How can a small helical protein cover a surface where greasy and charged side chains lie side by side? That was the problem posed by the molybdopterin synthase sulfur carrier subunit from Streptomyces sp. I6. Covering hydrocarbon releases ordered water, but burying a charge without a partner is costly.

Target sequence: MIMGTDVQVLYFGILREMYVQAREEHFSLASGATVADLVERIGERHPPFVPIRERIRIAVNEEFAASGHVLSTGDTVALIPRSPEDRTATAS

Starting binder, an 80-residue miniprotein: PEEEEIAYLLELLRDADPEQFLTLAKIMIRLTRRMSERKRERVMRRIREQLEVLREREGLSEEEVDGIWREIQDEFRRAQ

Structure prediction before any mutation:
């Protein structure tokens, strides 16, 4: 009956210590949800994450993944902050 | 470059719990896929050094450490 994608998120470094303040969380997402969708959900749950989301690299099951990557139930998603010294937007 | 990313990941490894340690180590190993064998082995040595620090900090048993290391070694072989 319930359709969706359930993932585990691991938080590292300053993200774990200051912005989210958790080692891990579980998210239930709509079927077909992408990394981008997950990032949006994290920002909704943890507003301090929103301004730094572009400074985070994301690995799905130990492989760095793009924002369009489609998630599957059972995936482990690691959010890894970029160097603490790099505070500017990545696109610039 | 990959070397700077790996150095940063090694810093994150120092504060990881055992589950996070294994996840970070595997990511680091996959980043080494296009490096020379010598550089890949150097990364493994650095990971091993940090595993000993984890063992002491967390009070891990010999069996727990061996299990973690075996998974890391398996990943290293697959990432060739």
């Amino acid at each position: 009956m319930i359709m969706g994608t359930d993932v585990q998120v691991l938080y590292f470094g300053i993200l774990r210590e200051m912005y989210v303040q958790a080692r891990e969380e579980h998210f239930s997402l709509a079927s077909g949800a992408t990394v981008a969708d997950l990032v949006e959900r994290i920002g909704e749950r943890h507003p301090p994450f929103v301004p730094i989301r572009e400074r985070i690299r994301i690995a799905v099951n130990e492989e760095f993944a793009a924002s369009g990557h489609v998630l599957s139930t059972g995936d482990t998603v690691a959010l890894i902050p970029r160097s603490p010294e790099d505070r500017t937007a990545t696109a610039s | 470059p990959e070397e700077e990313e790996i150095a940063y990941l090694l810093e994150l490894l120092r504060d990881a719990d055992p589950e996070q340690f294994l996840t970070l180590a595997k990511i680091m190993i996959r980043l080494t896929r296009r490096m020379s064998e010598r550089k890949r082995e150097r990364v493994m040595r650095r990971i091993r050094e940090q595993l000993e620090v984890l063992r002491e900090r967390e009070g891990l048993s010999e069996e727990e450490v061996d299990g973690i290391w075996r998974e890391i070694q398996d990943e290293f072989r697959r990432a060739q």

The target's strands presented Leu10, Phe12, Ala59 and Ile80, with Phe64 in a loop. Around them lay its basic Arg16, Arg23 and Arg57 and its acidic Glu62 and Glu63. The binder met this site mainly with its first two helices.

Nothing here was measured experimentally: all structures and binding effects were computational predictions. Each variant was built on the best design so far, and its edits were carried forward only if it outranked that design.

## Variant 1: position 27

Once p.Ile27Thr was made, the binder was predicted to grip the target more loosely than the starting design. Ile27, in the binder's second helix, had rested against target Ala59, Glu62 and Phe64. The smaller, more polar threonine lost Ala59, which probably outweighed a new salt bridge between binder Arg30 and target Glu62.

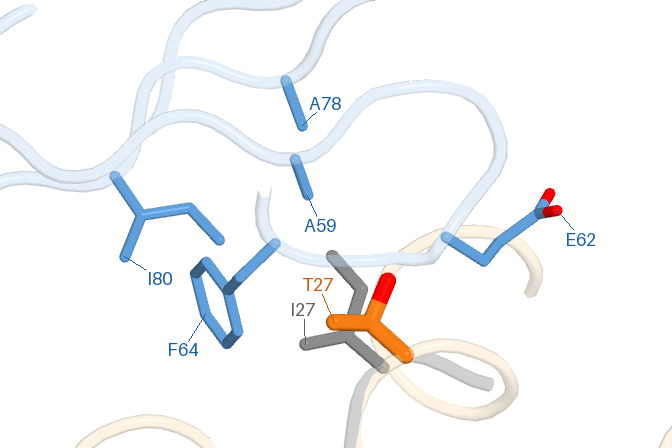
The p.Ile27Thr edit near target Ala59, Glu62 and Phe64, with the old side chain gray, the new one orange and target residues blue. Dashes in these pictures mark polar contacts in a single prediction; the description keeps to bonds found in a majority of the models.

## Variant 2: position 20

Benchmarked against the best design so far, p.Gln20Ile ranked far lower for predicted binding. Gln20, early in the second helix, had lain against target Phe12 while hydrogen bonding to target Arg16 and the Tyr11 backbone. Isoleucine touched Phe12 and Arg16 but could form neither bond, suggesting that hydrocarbon alone was insufficient here.

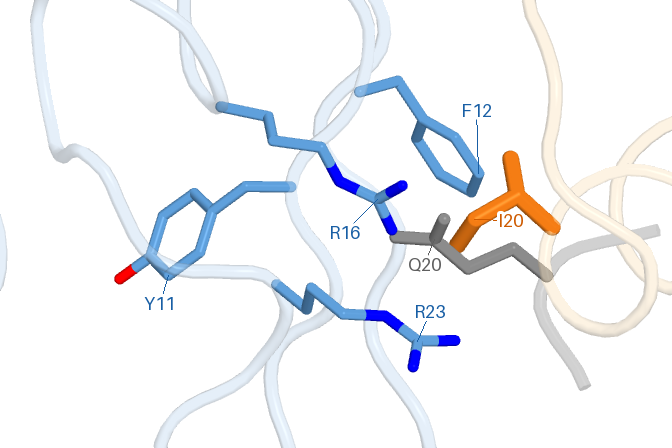
The p.Gln20Ile edit with target Tyr11, Phe12, Arg16 and Arg23.

## Variant 3: positions 20, 23 and 26

Engineered together, p.Gln20Leu, p.Thr23Lys and p.Lys26Glu greatly loosened predicted binding, and no reliable complex emerged. The edits removed the binder's hydrogen-bonding amide at 20, put a charge where Thr23 had met target Leu10, and placed an acid beside target Glu62. Any of these could have contributed.

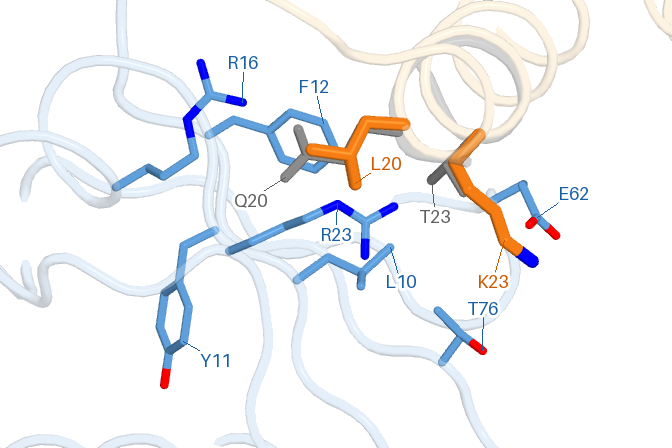
The p.Gln20Leu and p.Thr23Lys edits with target Leu10, Phe12, Arg16 and Glu62.

## Variant 4: position 27

As a result of p.Ile27Met, computed affinity decreased. Methionine kept isoleucine's partners and also reached target Ile80, while binder Tyr8 lost touch with target Pro84. The local contacts did not explain the decline, though a flexible chain may have paid more to settle than a branched one.

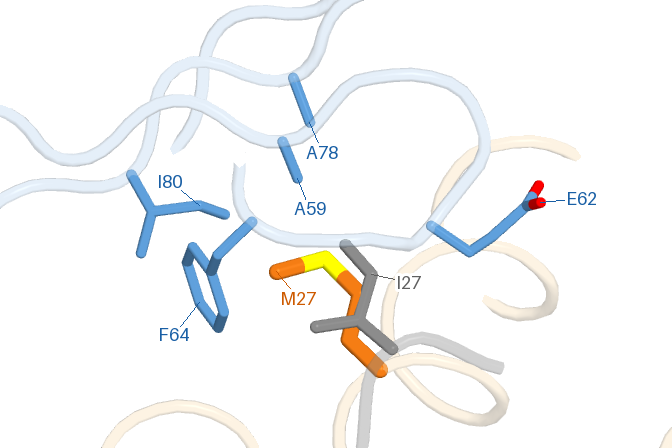
The p.Ile27Met edit with target Ala59, Glu62, Phe64 and Ile80.

## Variant 5: positions 24, 30 and 31

With p.Leu24Tyr, p.Arg30Met and p.Leu31Phe, predicted binding weakened sharply, leaving the binder's placement uncertain. Its Leu24 had covered target Phe12 and Ile80, its Leu31 had met target Phe64, and its Arg30 had paired with target Glu63. Crowding by the rings and loss of that charge pair were both plausible causes.

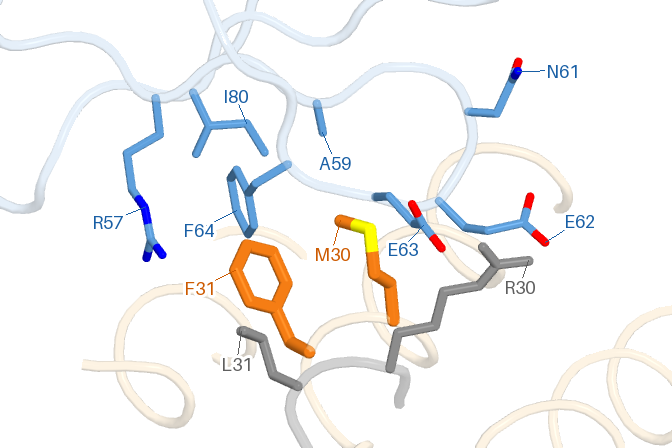
The p.Arg30Met and p.Leu31Phe edits with target Glu62, Glu63 and Phe64.

## Variant 6: position 24

Once p.Leu24Gln was made, the modelled grip became much looser. Glutamine still touched target Phe12 but lost Ile80, and binder Glu19 lost its hydrogen bond to target Gln8. An amide was probably a poor exchange for leucine on so greasy a patch.

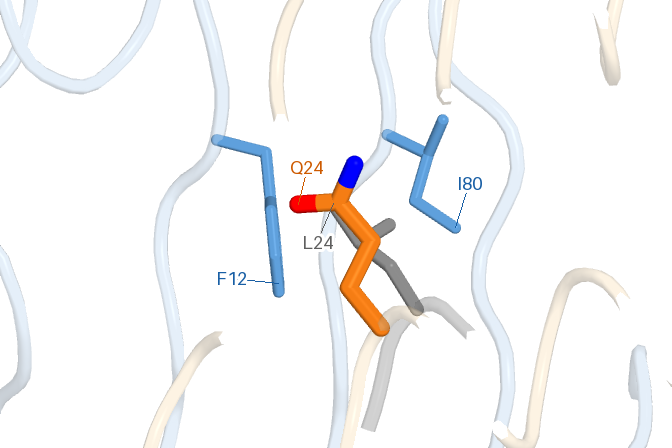
The p.Leu24Gln edit with target Phe12 and Ile80.

## Variant 7: positions 19, 20 and 30

Against the best design so far, the combination of p.Glu19Ile, p.Gln20Glu and p.Arg30Lys ranked about equally for predicted binding and was not kept. Binder Glu20 formed salt bridges with target Arg16 and Arg23. Binder Lys30 retained the pairing with target Glu63 and added hydrogen bonds to the neighboring backbone.

Binder Ile19, however, gave up the bond to target Gln8 and only grazed Leu10, and the first helix lost backbone hydrogen bonds. Gains and losses may have cancelled.

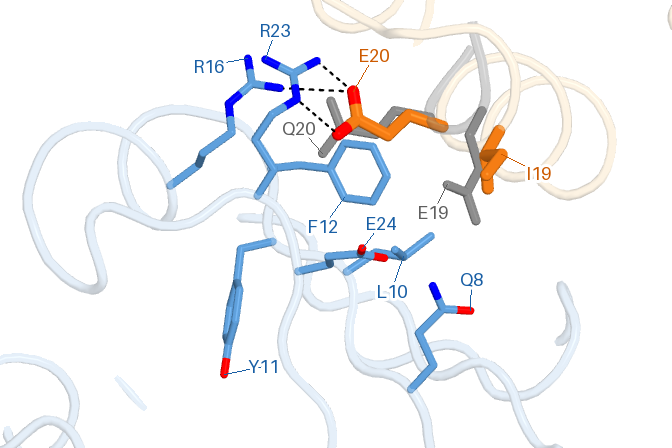
The p.Gln20Glu and p.Glu19Ile edits with target Gln8, Leu10, Arg16 and Arg23.

## Variant 8: positions 8, 15 and 20

Introduced together, p.Tyr8Gln, p.Asp15Gln and p.Gln20Tyr loosened predicted binding. In the binder's first helix, Tyr8 had lain along the target from Pro81 to Pro84, whereas glutamine merely brushed Arg82. Binder position 15 lost its backbone bond to target Arg16. Binder Tyr20 found target Leu10, Arg23 and Glu24, but the new contacts apparently did not repay the combined losses.

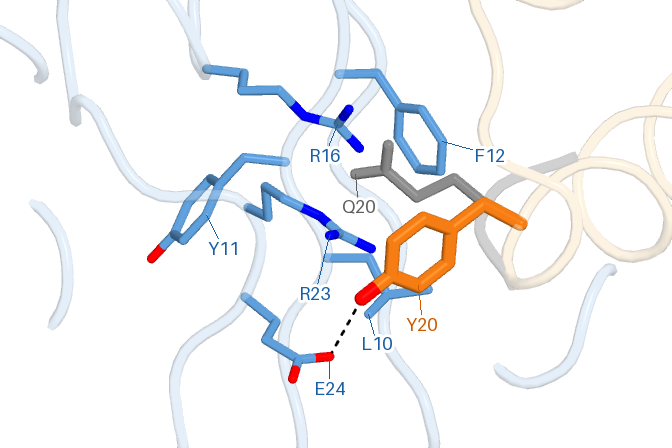
The p.Gln20Tyr edit with target Leu10, Phe12, Arg23 and Glu24.

## Variant 9: position 26

Following p.Lys26Tyr, computed affinity decreased. Both side chains leaned from the second helix onto target Glu62. Removing a positive charge beside that acid may have mattered, although lysine had formed no salt bridge there. Binder Glu19 also lost its bond to target Gln8.

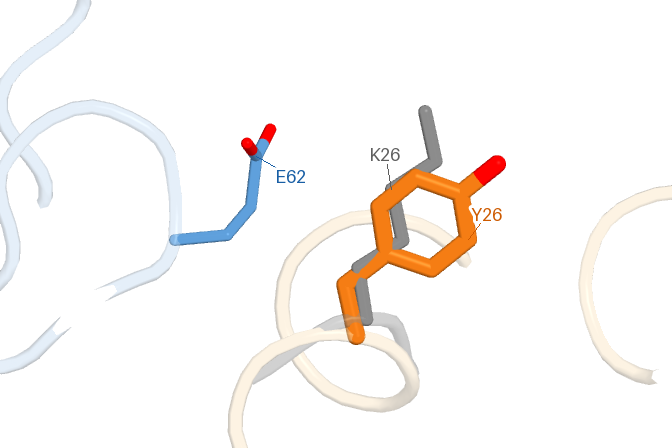
The p.Lys26Tyr edit beside target Glu62.

## Variant 10: position 27

With p.Ile27Lys, predicted binding weakened greatly, and no trustworthy arrangement of the complex was found. Target Glu62 might have seemed an inviting partner, but isoleucine had also covered target Ala59 and Phe64. Taking a charged amine out of water beside those residues was probably too costly.

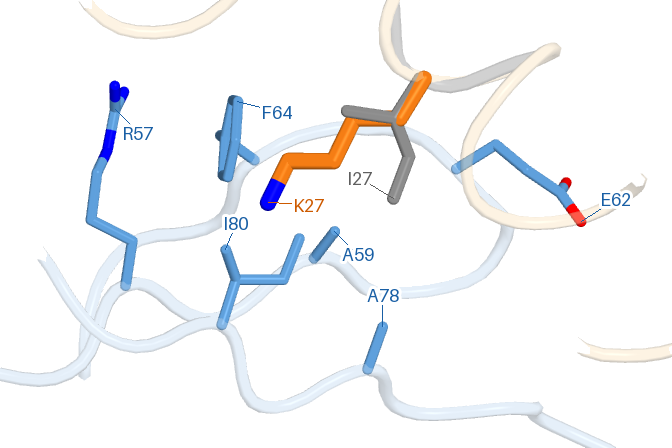
The p.Ile27Lys variant laid onto the earlier design's pose, with target Ala59, Glu62 and Phe64.

## Variant 11: position 23

Once p.Thr23Val was made, the binder was predicted to grip more tightly, and this became the best design so far. Valine has nearly threonine's shape, with a methyl replacing the hydroxyl. From the second helix it kept target Leu10 and also reached Phe12, suggesting a better match to the nonpolar strand without extra bulk.

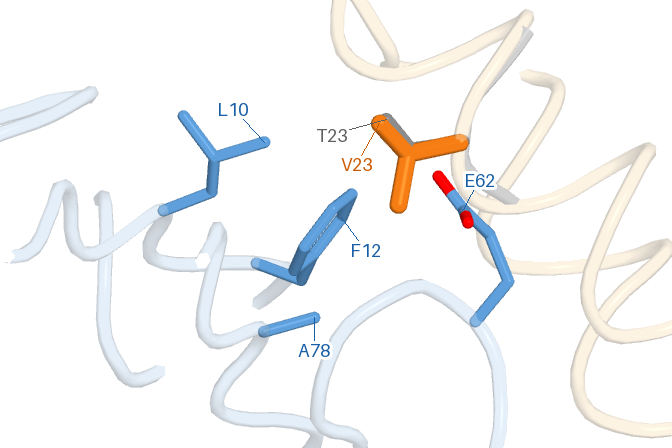
The p.Thr23Val edit with target Leu10, Phe12 and Ala78.

## Variant 12: positions 5, 12 and 24

Benchmarked against the Val23 design, the variant carrying p.Glu5Asp, p.Leu12Phe and p.Leu24Phe ranked far lower for predicted binding. Binder Asp5 kept the salt bridge to target Arg57 but no longer lay against it. The ring at binder position 12 reached target Ile80, Pro81 and Arg87, while that at 24 kept leucine's partners.

Elsewhere, hydrogen bonds to target Arg16 and Gln8 disappeared. The added bulk may have shifted the helices, but no single edit could be blamed.

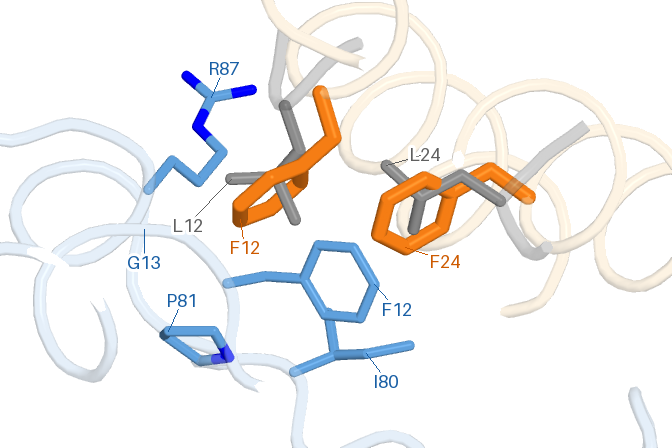
The p.Leu12Phe and p.Leu24Phe edits with target Phe12, Ile80, Pro81 and Arg87.

## Variant 13: positions 19, 27 and 33

Engineered into the best design so far, p.Glu19Arg, p.Ile27Arg and p.Arg33Tyr severely loosened predicted binding, with no dependable model of the complex. The binder lost the acid that had paired with target Arg23 and the base that had paired with target Glu63. It also carried a charge at 27 again, echoing the lysine variant, though that effect was not isolated here.

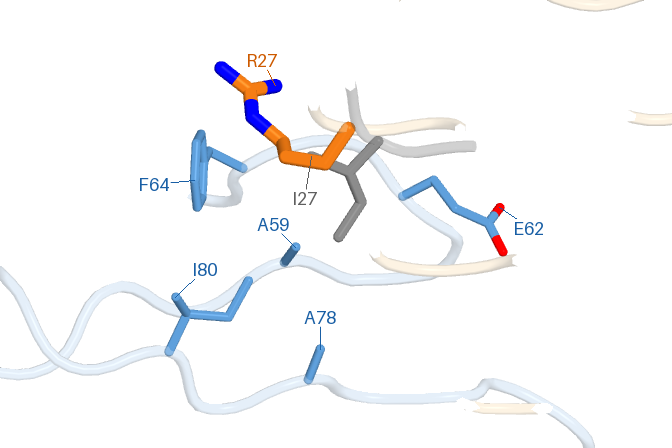
The p.Ile27Arg edit with target Ala59, Glu62, Phe64 and Ile80.

## Variant 14: position 20

As a result of p.Gln20Glu, computed affinity increased, and the edit was carried forward with Val23. Glutamate stayed against target Phe12 and traded glutamine's hydrogen bonds for salt bridges to target Arg16 and Arg23. A carboxylate of the same length apparently suited this basic corner better. In variant 7, the accompanying edits may have masked that benefit.

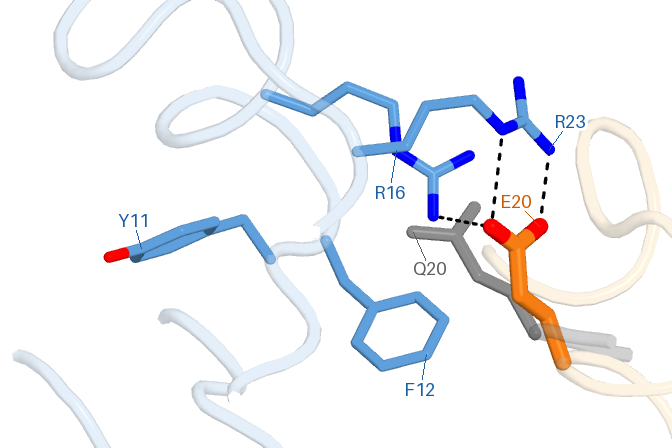
The p.Gln20Glu edit with target Tyr11, Phe12, Arg16 and Arg23.

## Variant 15: position 15

With p.Asp15Thr, predicted binding weakened. This residue, at the end of the binder's first helix, kept its backbone hydrogen bond to target Arg23 and gained one to Arg16. The contacts therefore offered no explanation for the decline.

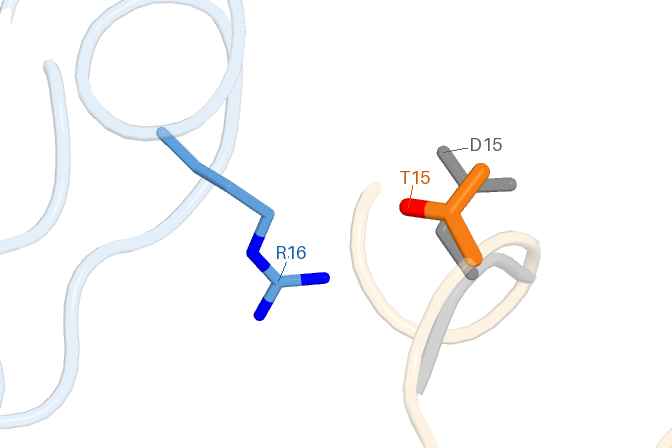
The p.Asp15Thr edit beside target Arg16.

## Variant 16: position 27

Once p.Ile27Thr was made in the Val23 and Glu20 design, the modelled grip loosened. Threonine retained only target Phe64, losing Ala59 and Glu62. The improvements elsewhere had apparently not relieved the need to fill this space.

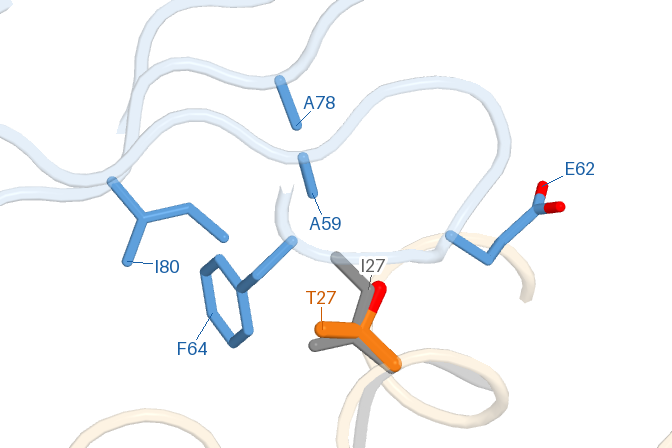
The p.Ile27Thr edit with target Ala59, Glu62 and Phe64.

## Variant 17: position 20

Compared with the best design so far, p.Glu20Asp ranked far lower for predicted binding. Aspartate still touched target Phe12 and paired with Arg16 and Arg23, so charge alone could not account for glutamate's advantage. Being a methylene shorter, it may have strained the fit: binder Asp15 lost its backbone bond to target Arg23, and binder Glu4 came near the like-charged target Asp86.

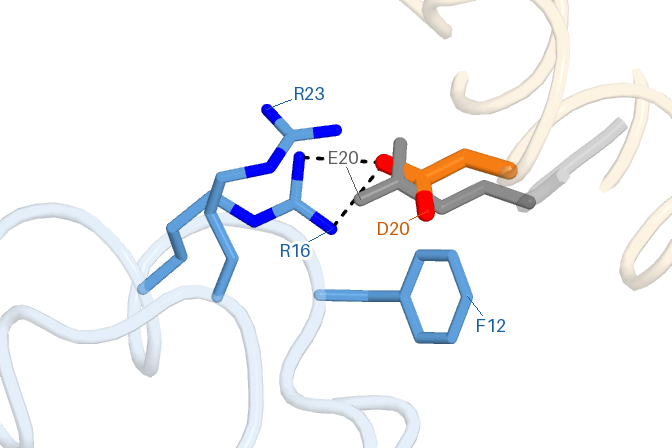
The p.Glu20Asp edit with target Phe12, Arg16 and Arg23.

## Variant 18: positions 15, 17 and 19

Engineered together, p.Asp15Thr, p.Asp17Asn and p.Glu19Gln tightened predicted binding, and all three were kept. Binder Gln19 hydrogen bonded to target Gln8, which glutamate had only skimmed in the preceding design. Binder Thr15 preserved the backbone bond to target Arg23, and Asn17, in the connecting loop, remained at that arginine's fringe.

Since p.Asp15Thr alone had lowered predicted affinity, the gain seemed to depend on one or both of its companions, whose roles were not separated.

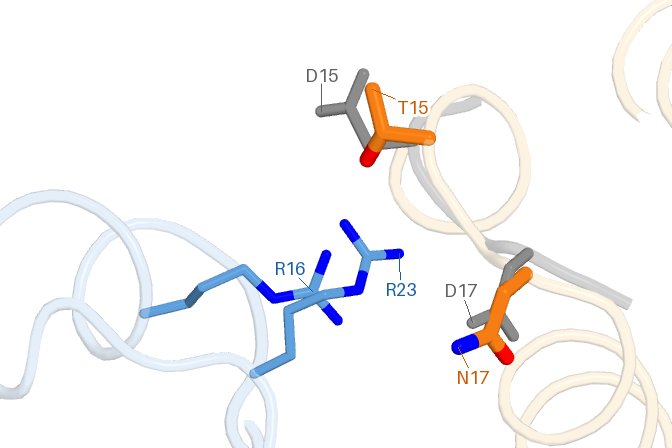
The p.Asp15Thr and p.Asp17Asn edits with target Arg16 and Arg23.

## Variant 19: position 63

After p.Glu63Gly, computed affinity held about level, and the edit was not kept. This was the binder's own Glu63, in its fourth helix. Neither it nor glycine made lasting contact with the target, consistent with the unchanged outcome.

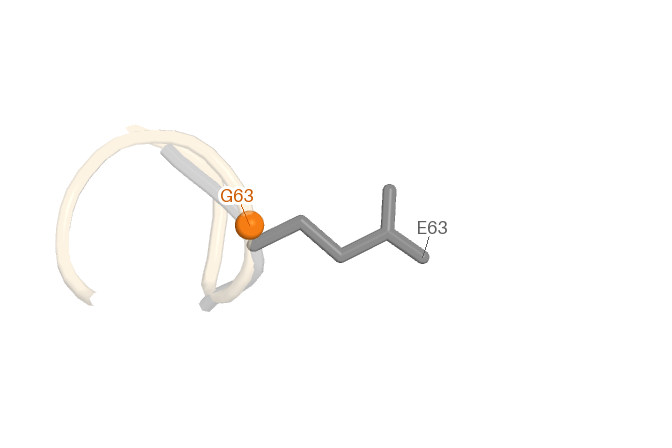
The p.Glu63Gly edit, with no target residue close enough to be drawn.

## What the predictions favored

The best design overall was variant 18, carrying p.Asp15Thr, p.Asp17Asn, p.Glu19Gln, p.Gln20Glu and p.Thr23Val. Its predicted binding was far better than that of the start, and its interface was modelled with confidence.

Final sequence: PEEEEIAYLLELLRTANPQEFLVLAKIMIRLTRRMSERKRERVMRRIREQLEVLREREGLSEEEVDGIWREIQDEFRRAQ

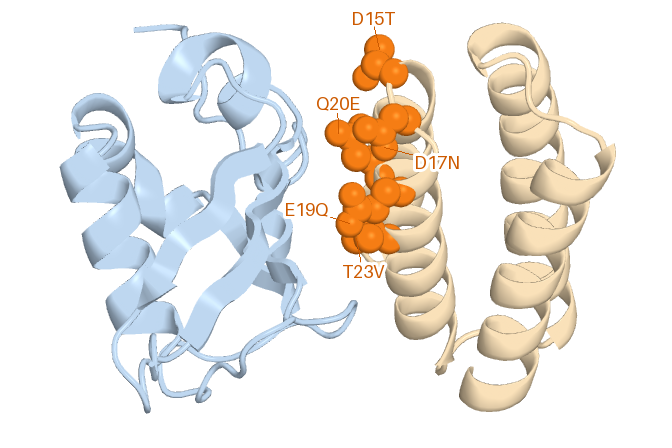
The whole final complex, with the target pale blue, the binder pale orange and side chains that differ from the start as orange spheres.

The predictions favored a second helix with a closely fitted aliphatic center: binder Val23 on target Leu10, Leu24 on Phe12, and Ile27 against Ala59 and Phe64. Binder Leu31 extended this strip over target Phe64, while Tyr8 and Leu9 covered target Ile80 from the first helix, although these three were never edited alone.

At the rim, the models favored matched polar groups, most clearly a full-length glutamate at binder position 20 facing target Arg16 and Arg23. The final binder also offered Gln19 to target Gln8, Glu5 to target Arg57, and Lys26, Arg30 and Arg33 to the target's acidic loop at Glu62 and Glu63.

The changes to avoid, by these predictions, were polar or charged residues at binder positions 24 and 27, methionine at 27, tyrosine at 26, and a purely greasy or shortened side chain at 20. Combinations that added aromatic bulk to the center also fared poorly. Extra contacts were no guarantee of better predicted binding, which favored side chains matching the target in both chemistry and size.